The binder covers a mostly nonpolar surface on its target, a nucleotidyltransferase family protein from a Gemmatimonadales bacterium. The patch consists of a proline-rich loop and the short helix and strand that follow it. All structures and binding effects here are computed, coming from the evaluation of modelled interfaces rather than from measurement.

Target sequence: MSLLDLVAGLLGARIRFIVAGGVAGTVHGSRRVTDDLDILYDTEPGNRQALAKLLAEWHAHPRGIPAGLPFIMDVQTLWTADVLTLTTDKGLLDIFGSMKGVGTYADALPGAVKITIETGKLLSLSLQQLIAAKRAANRPKDREHLIELEALRELSGES

Starting nanobody, the first reference: EVQLVESGGGLVQPGGSLRLSCAASDYLSSIYIVGWYRQAPGKGREFVAAIHSDGRTNYADSVKGRFTISRDNSKNTVYLQMNSLRAEDTAVYYCAALLLSRTFTLYWGQGTQVTVSS

This is the structural model for those sequences.
Amino acid sequence: MSLLDLVAGLLGARIRFIVAGGVAGTVHGSRRVTDDLDILYDTEPGNRQALAKLLAEWHAHPRGIPAGLPFIMDVQTLWTADVLTLTTDKGLLDIFGSMKGVGTYADALPGAVKITIETGKLLSLSLQQLIAAKRAANRPKDREHLIELEALRELSGES
Amino acid sequence: EVQLVESGGGLVQPGGSLRLSCAASDYLSSIYIVGWYRQAPGKGREFVAAIHSDGRTNYADSVKGRFTISRDNSKNTVYLQMNSLRAEDTAVYYCAALLLSRTFTLYWGQGTQVTVSS
């Protein structure tokens, strides 16, 4: 599946990232179906360079942009952009330099949870961090997802 | 928010030239890509030319060698020089600006008519 291909590629290139969005919800028991991978990546220059190279190899381009515009996936684009919603050869990938309600990779790292999957070990936002991100985003779909996430938090006994 | 104002359209004979302008309400240095699209009656909007903030350009095959896109940051304006115009170049020409700040945002102008007729 494209989500596994995305994760495997990111891990294989040794990109430092924390999984967010719908996949992070799934880690905590959410039943919502998601087709894209959201990541909060470490903006340290070496990691940014490696991510830009990988995304260029995957022919990453922004969704919703008309044909012909000469988009360039490079380190300068990642340095400038804080959020990119991308289509890649490996699937749909949204990358965040920072997330409202959570902060940067460095801010999130102490609270992130470690997950072991078939392709390796990765980090995910905690349930509390995911709730904070959804509250800060406050789109209609985020408010709907929050209902489930807050219920999951109550079941787990977290505050 | 960015406003784009196209100008320079008009009626021209085949083989003639026109220069379209797209004036931006914000600094061009903050605009990632500016492009031109055109739409002939009964047809879809098609790509014409674009210029990246770093100066790289892209052209549709149908206009290569005849059209040149350029920018003047001091005037916050992107130009499309159209030479050797043909009847099939007749269309409404739209300027599009792609901003990259925290995320990508796309803006369109209102369009300017170019008519190539004898």

Numbering is sequential along each chain, not by an antibody scheme. At the start, the binder's CDR1, CDR2 and framework surround the target loop from P66 to I72, while CDR3 extends to target T80 through L84. Each candidate is built on and compared with the reference, the best design so far.

In the presence of L98V/L100H/F104L, predicted binding appears diminished. In the reference, these CDR3 side chains cover target I65/L69, T77/T80/A81 and P62/F71/L84, respectively. The candidate cannot be placed reliably, but shrinking two hydrophobic residues and making another polar may loosen this nonpolar contact.

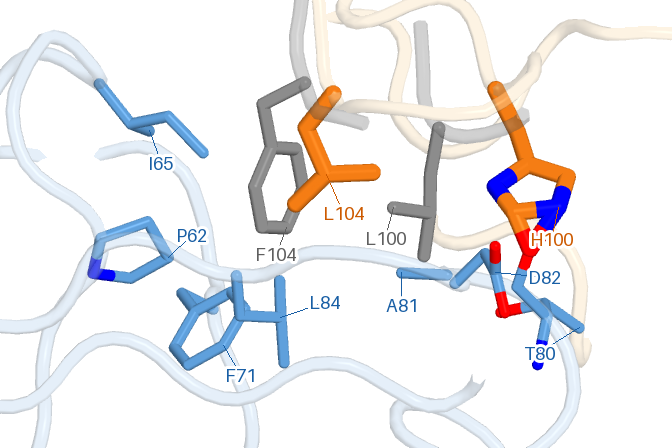
F104L and L100H near target F71, T80 and L84, with old side chains gray, new ones orange and target residues blue. In every panel, a dashed line is a polar contact in that particular model; a bond that most other predictions lack is treated as absent in the text.

With G35T/A50Q/F104Y, the binder may well bind far less avidly, by prediction. Binder G35 grazes target L69, and A50 lies against target L69 and P70, so larger, polar replacements could crowd the loop. The pose is uncertain, leaving the tyrosine's part unknown.

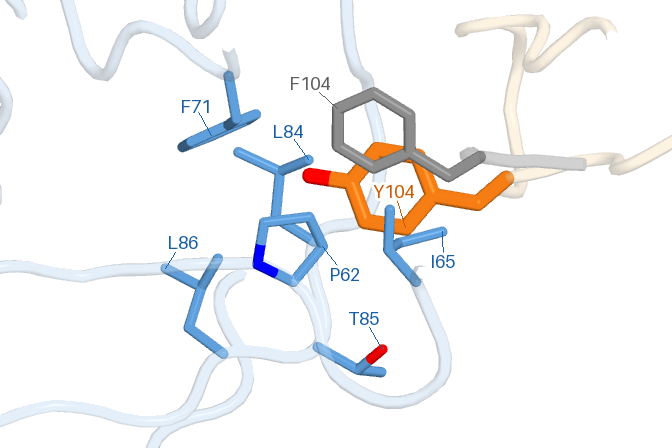
F104Y laid onto the earlier design's pose, near target P62, F71 and L84.

The computed call for I33P/G35L/R56K is that binding is sharply down. Binder I33 normally rests on target L69 and P70, and R56 on target I72. No dependable pose emerges; proline may distort CDR1, while leucine adds bulk beside target L69.

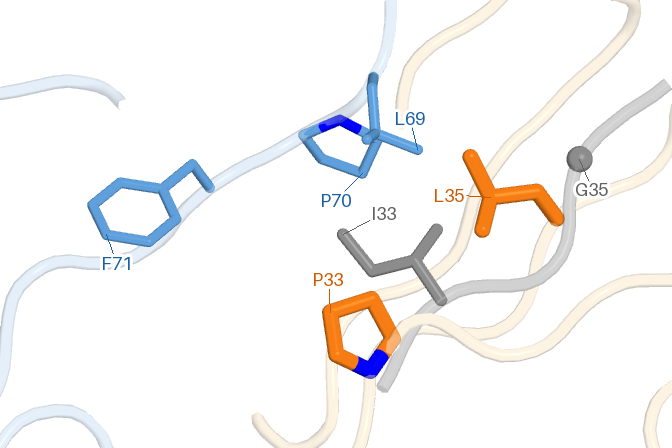
I33P and G35L beside target L69, P70 and F71.

Predicted binding with N58Y/L106V worsens. Tyrosine replaces a CDR2 asparagine that hydrogen-bonds to the backbone of target G68, and valine shortens a CDR3 leucine lying on target P66. With the candidate's placement unresolved, neither can be singled out.

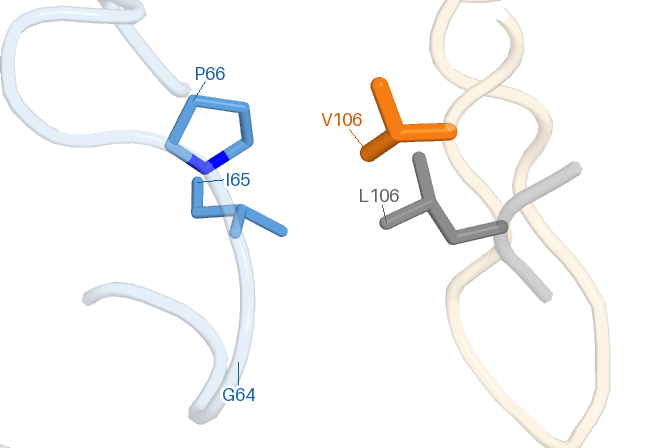
L106V beside target G64, I65 and P66.

Y32Q/L100Y/F104I is flagged for a possible loss of predicted affinity. Binder Y32 meets target F71 and hydrogen-bonds to target T77 and the I72 backbone. The new pose is unreliable, but removing both aromatic rings that touch target F71 is a plausible cost.

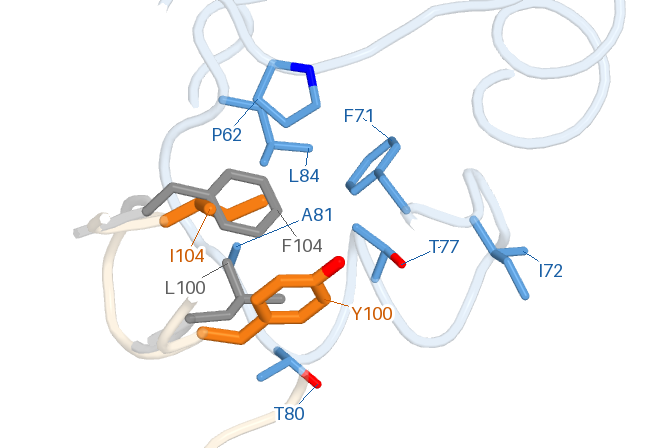
F104I and L100Y near target F71, T77, T80 and L84.

From what the model says, R102Y/F104W/L106E likely diminishes binding greatly. Tyrosine cannot keep binder R102's salt bridge to target D82, tryptophan needs more room, and glutamate brings a charge to where leucine meets target P66. These are inferences, since no trustworthy complex results.

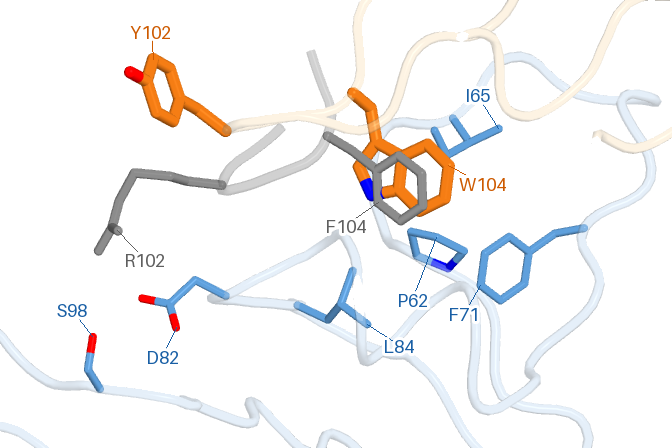
F104W and R102Y near target F71, D82 and L84.

In the presence of L98Y/R102N/L106I, predicted binding appears much diminished. The charge facing target D82 is again removed, and the leucines against target I65, L69 and P66 change shape. The model settles on no clear arrangement.

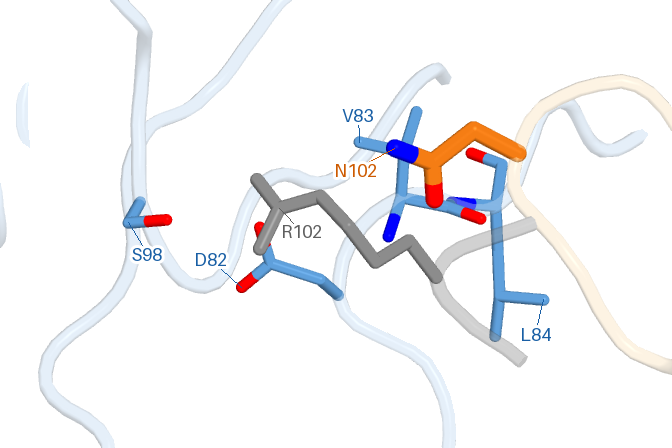
R102N laid onto the earlier design's pose, near target D82, V83 and S98.

With G35F/L98R/F104Q, the binder is expected to bind far less avidly. The pose is again in doubt. Charged and polar groups replace hydrophobic partners of target I65, L69 and F71, and burying them would probably be costly.

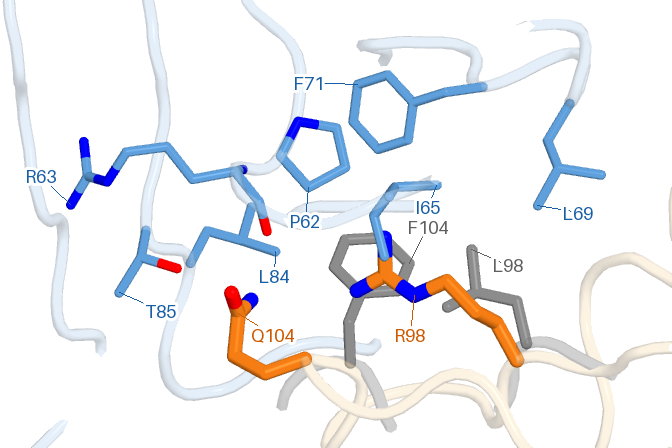
F104Q and L98R laid onto the earlier design's pose, near target I65, L69 and F71.

For D54N/S101R/T103Q, the computed call is that binding is up. All three sit at the rim: binder N54 now brushes target I72, R101 skims target T80 and A81, and Q103 stays lightly against target V83. Such faint contacts do not explain the gain, though a more positive binder may suit nearby target D74 and D82. This candidate becomes the reference.

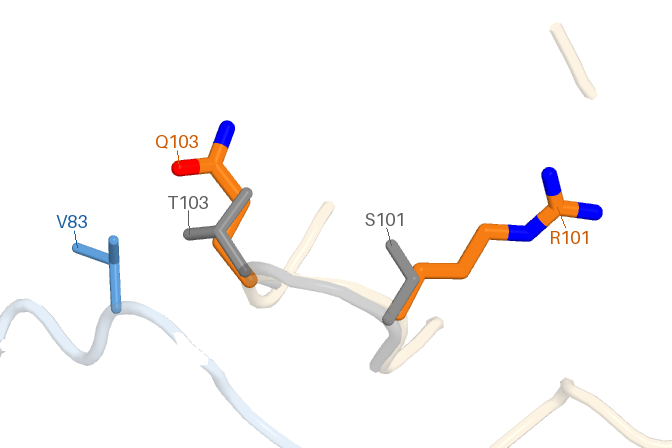
S101R and T103Q near target V83.

Modelled binding with R56P/N58K worsens. Binder K58 keeps the hydrogen bond to the target G68 backbone and adds contact there. However, proline gives up R56's light touch on target P70 and I72, and binder A50 leaves target L69, suggesting a disturbed CDR2.

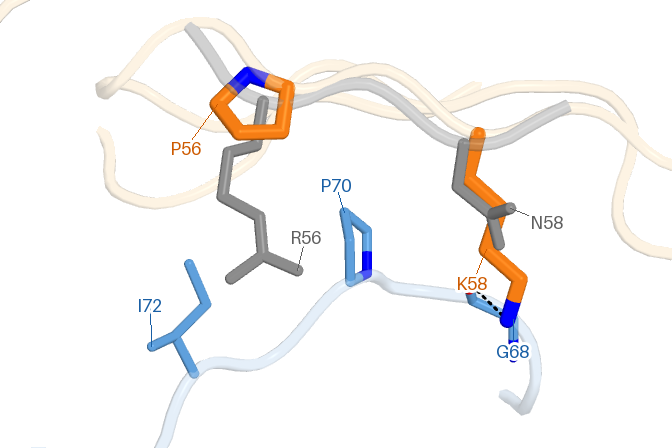
N58K and R56P near target G68, P70 and I72.

The flag on G35Y/Q103I/L106V is a possible large loss of predicted affinity. The reference contacts at stake are with target L69, V83 and P66, and no credible pose is found. Every enlargement of binder G35 so far accompanies a large drop, hinting at little room there, although none is tested alone.

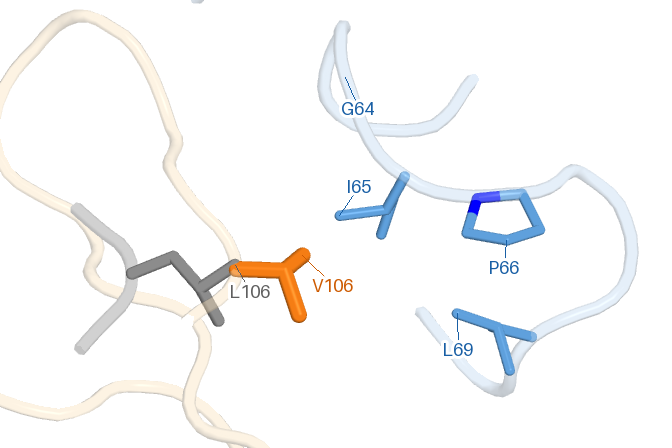
L106V near target I65, P66 and L69.

According to the model, I33V/N58Y/L100A likely enhances binding. Binder V33 keeps target L69 and P70, Y58 trades the G68 hydrogen bond for contact with target P70, and A100 retains only target T80. Elsewhere, binder Y37 and R102 gain hydrogen bonds to the backbones of target L69 and S98, respectively, while A50, H52 and L98 each shed some loop contact. Smaller side chains may let the binder reseat, and aromatic rings suit proline, but the credit cannot be divided. All three carry into the new reference.

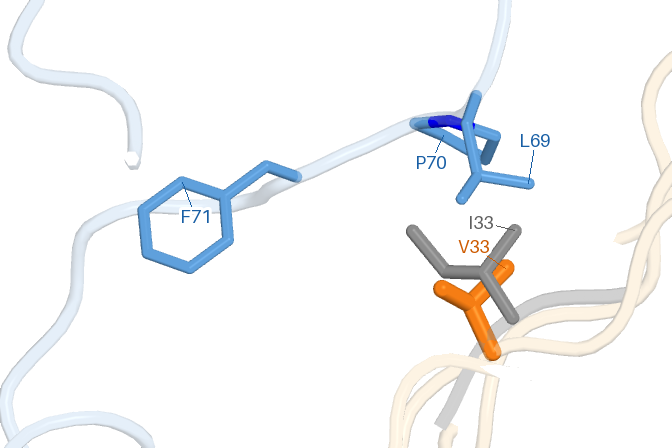
I33V beside target L69, P70 and F71.

In the presence of V34I/F104Y, predicted binding appears enhanced. Binder Y104 keeps the contacts that phenylalanine now makes with target F71, T77, A81 and L84, and adds a hydrogen bond to the T77 backbone. Binder L98 shifts from target I65 to F71. The hydroxyl is a plausible source of the gain, though binder I34, which stays off the target, could help indirectly. Both are kept in the reference. The earlier loss with F104Y may therefore reflect its companions or its background.

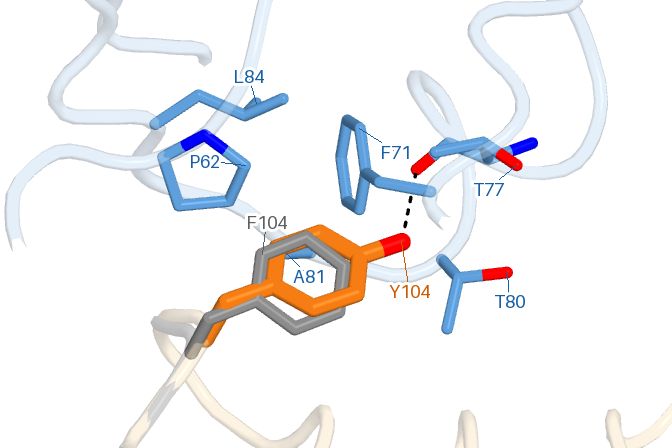
F104Y among target F71, T77, A81 and L84.

With V33I/H52N/Y104F, the binder may well bind much less avidly in the model. Binder I33 still reaches target L69 and P70, but N52 loses the histidine's contact with target I72. Binder F104 keeps the ring's neighbors but lacks the hydrogen bond to target T77, and Y32 also loses its close fit against that residue.

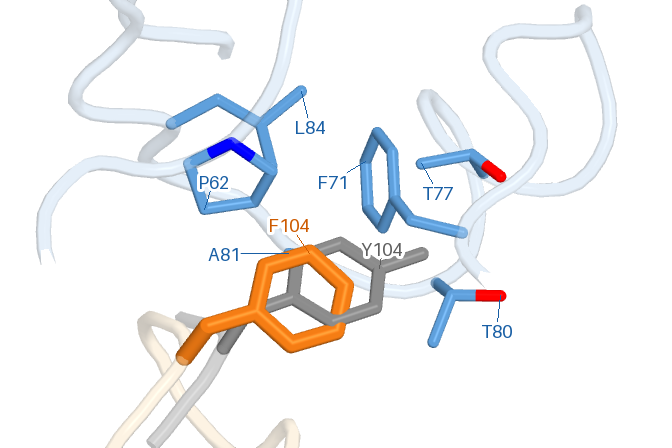
Y104F among target F71, T77, A81 and L84.

The predicted call for R102G/Y104L is that binding is down. Binder G102 preserves the backbone pairing with target D82 and V83, but the salt bridge and the hydrogen bond to target S98 go. Binder L104 remains in the hydrophobic patch, gaining target P62 and losing T77. Main-chain pairing and nonpolar contact apparently do not make up for the missing polar groups.

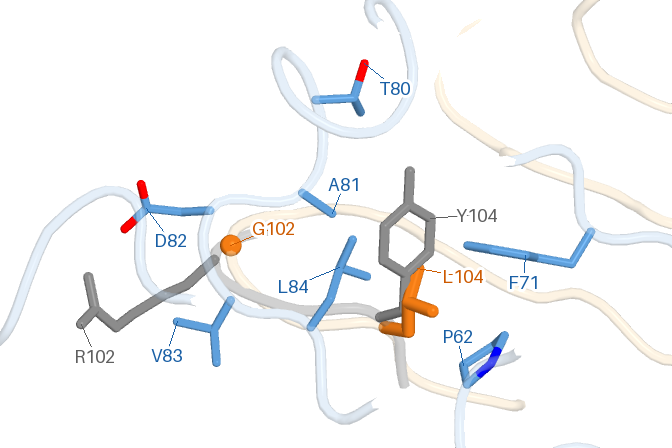
Y104L and R102G near target F71, D82, V83 and L84.

Computed binding with V33I/H52Y/Y104F worsens greatly. Binder Y52 hydrogen-bonds to the target P70 backbone but leaves I72, I33 loses target P70, and F104 again lacks the bond to target T77. Binder Y32 loses target F71 and its bond to the I72 backbone. Both large drops with V33I/Y104F also change H52, so the causes remain entangled.

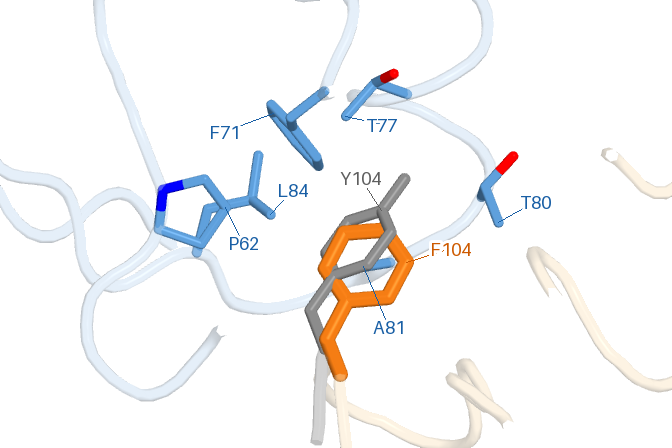
Y104F near target F71, T77, T80 and L84.

Y32V/N54R/Y58A draws a flag for a possible steep loss of predicted affinity. Binder R54 gains a salt bridge to target D74 and hydrogen bonds to target Q76 and T77, and A58 still touches target P70. Yet V32 loses all the tyrosine's contacts, and binder Y37 and Y104 lose their bonds to target L69 and T77, respectively. New polar contacts at the rim seem a poor exchange for central ones.

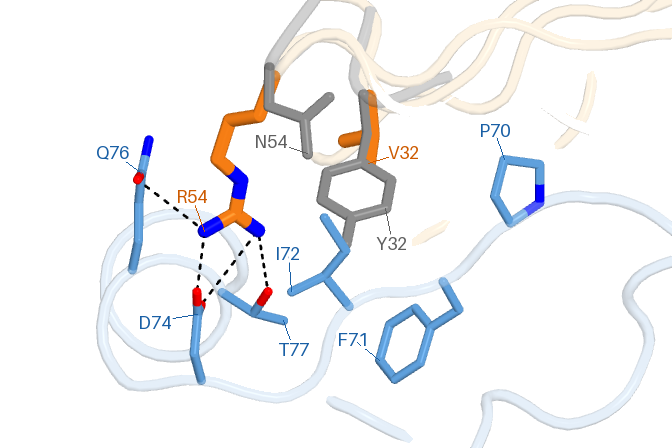
N54R and Y32V near target F71, I72, D74, Q76 and T77.

From what the model says, V33Y/Y58M likely diminishes binding severely. Both binder positions border target P70 in the reference. The candidate has no convincing pose; tyrosine may be too large for the space valine occupies beside target L69.

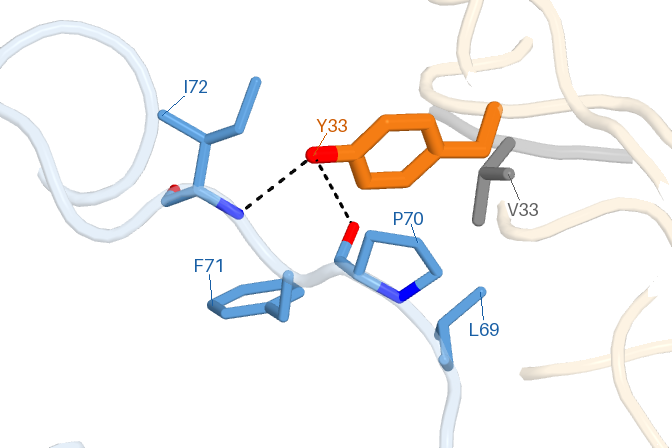
V33Y beside target L69, P70, F71 and I72.

The best design overall carries I33V/V34I/D54N/N58Y/L100A/S101R/T103Q/F104Y. It has a confidently modelled interface and is predicted to bind far better than the start.

Final sequence: EVQLVESGGGLVQPGGSLRLSCAASDYLSSIYVIGWYRQAPGKGREFVAAIHSNGRTYYADSVKGRFTISRDNSKNTVYLQMNSLRAEDTAVYYCAALLARRQYTLYWGQGTQVTVSS

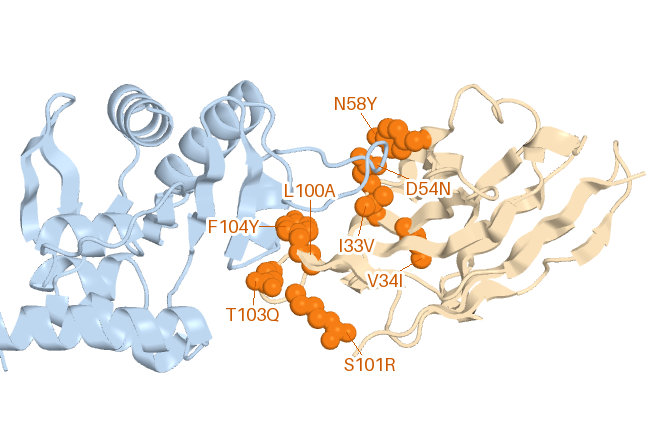
The whole final complex, with the target pale blue, the binder pale orange and side chains that differ from the start as orange spheres.

The predictions favor a close, largely nonpolar fit around the target loop, secured by hydrogen bonds to the target backbone. Binder tyrosines at 32 and 104 meet target F71 and bond to T77, while Y37 bonds to the loop backbone and Y58 covers target P70. Compact side chains are favored at binder 33, 35, 50 and 100, histidine at 52 against target I72, and hydrophobic residues at 98, 106 and 108 against target F71 and P66. Binder R102 supplies a long, positive partner for target D82.

The predictions disfavor bulk beside target L69, charged or amide groups in place of the hydrophobic CDR3 residues, proline at binder 33 or 56, and trading central aromatic contacts for peripheral ones. Every candidate combines substitutions, so each of these preferences is an inference.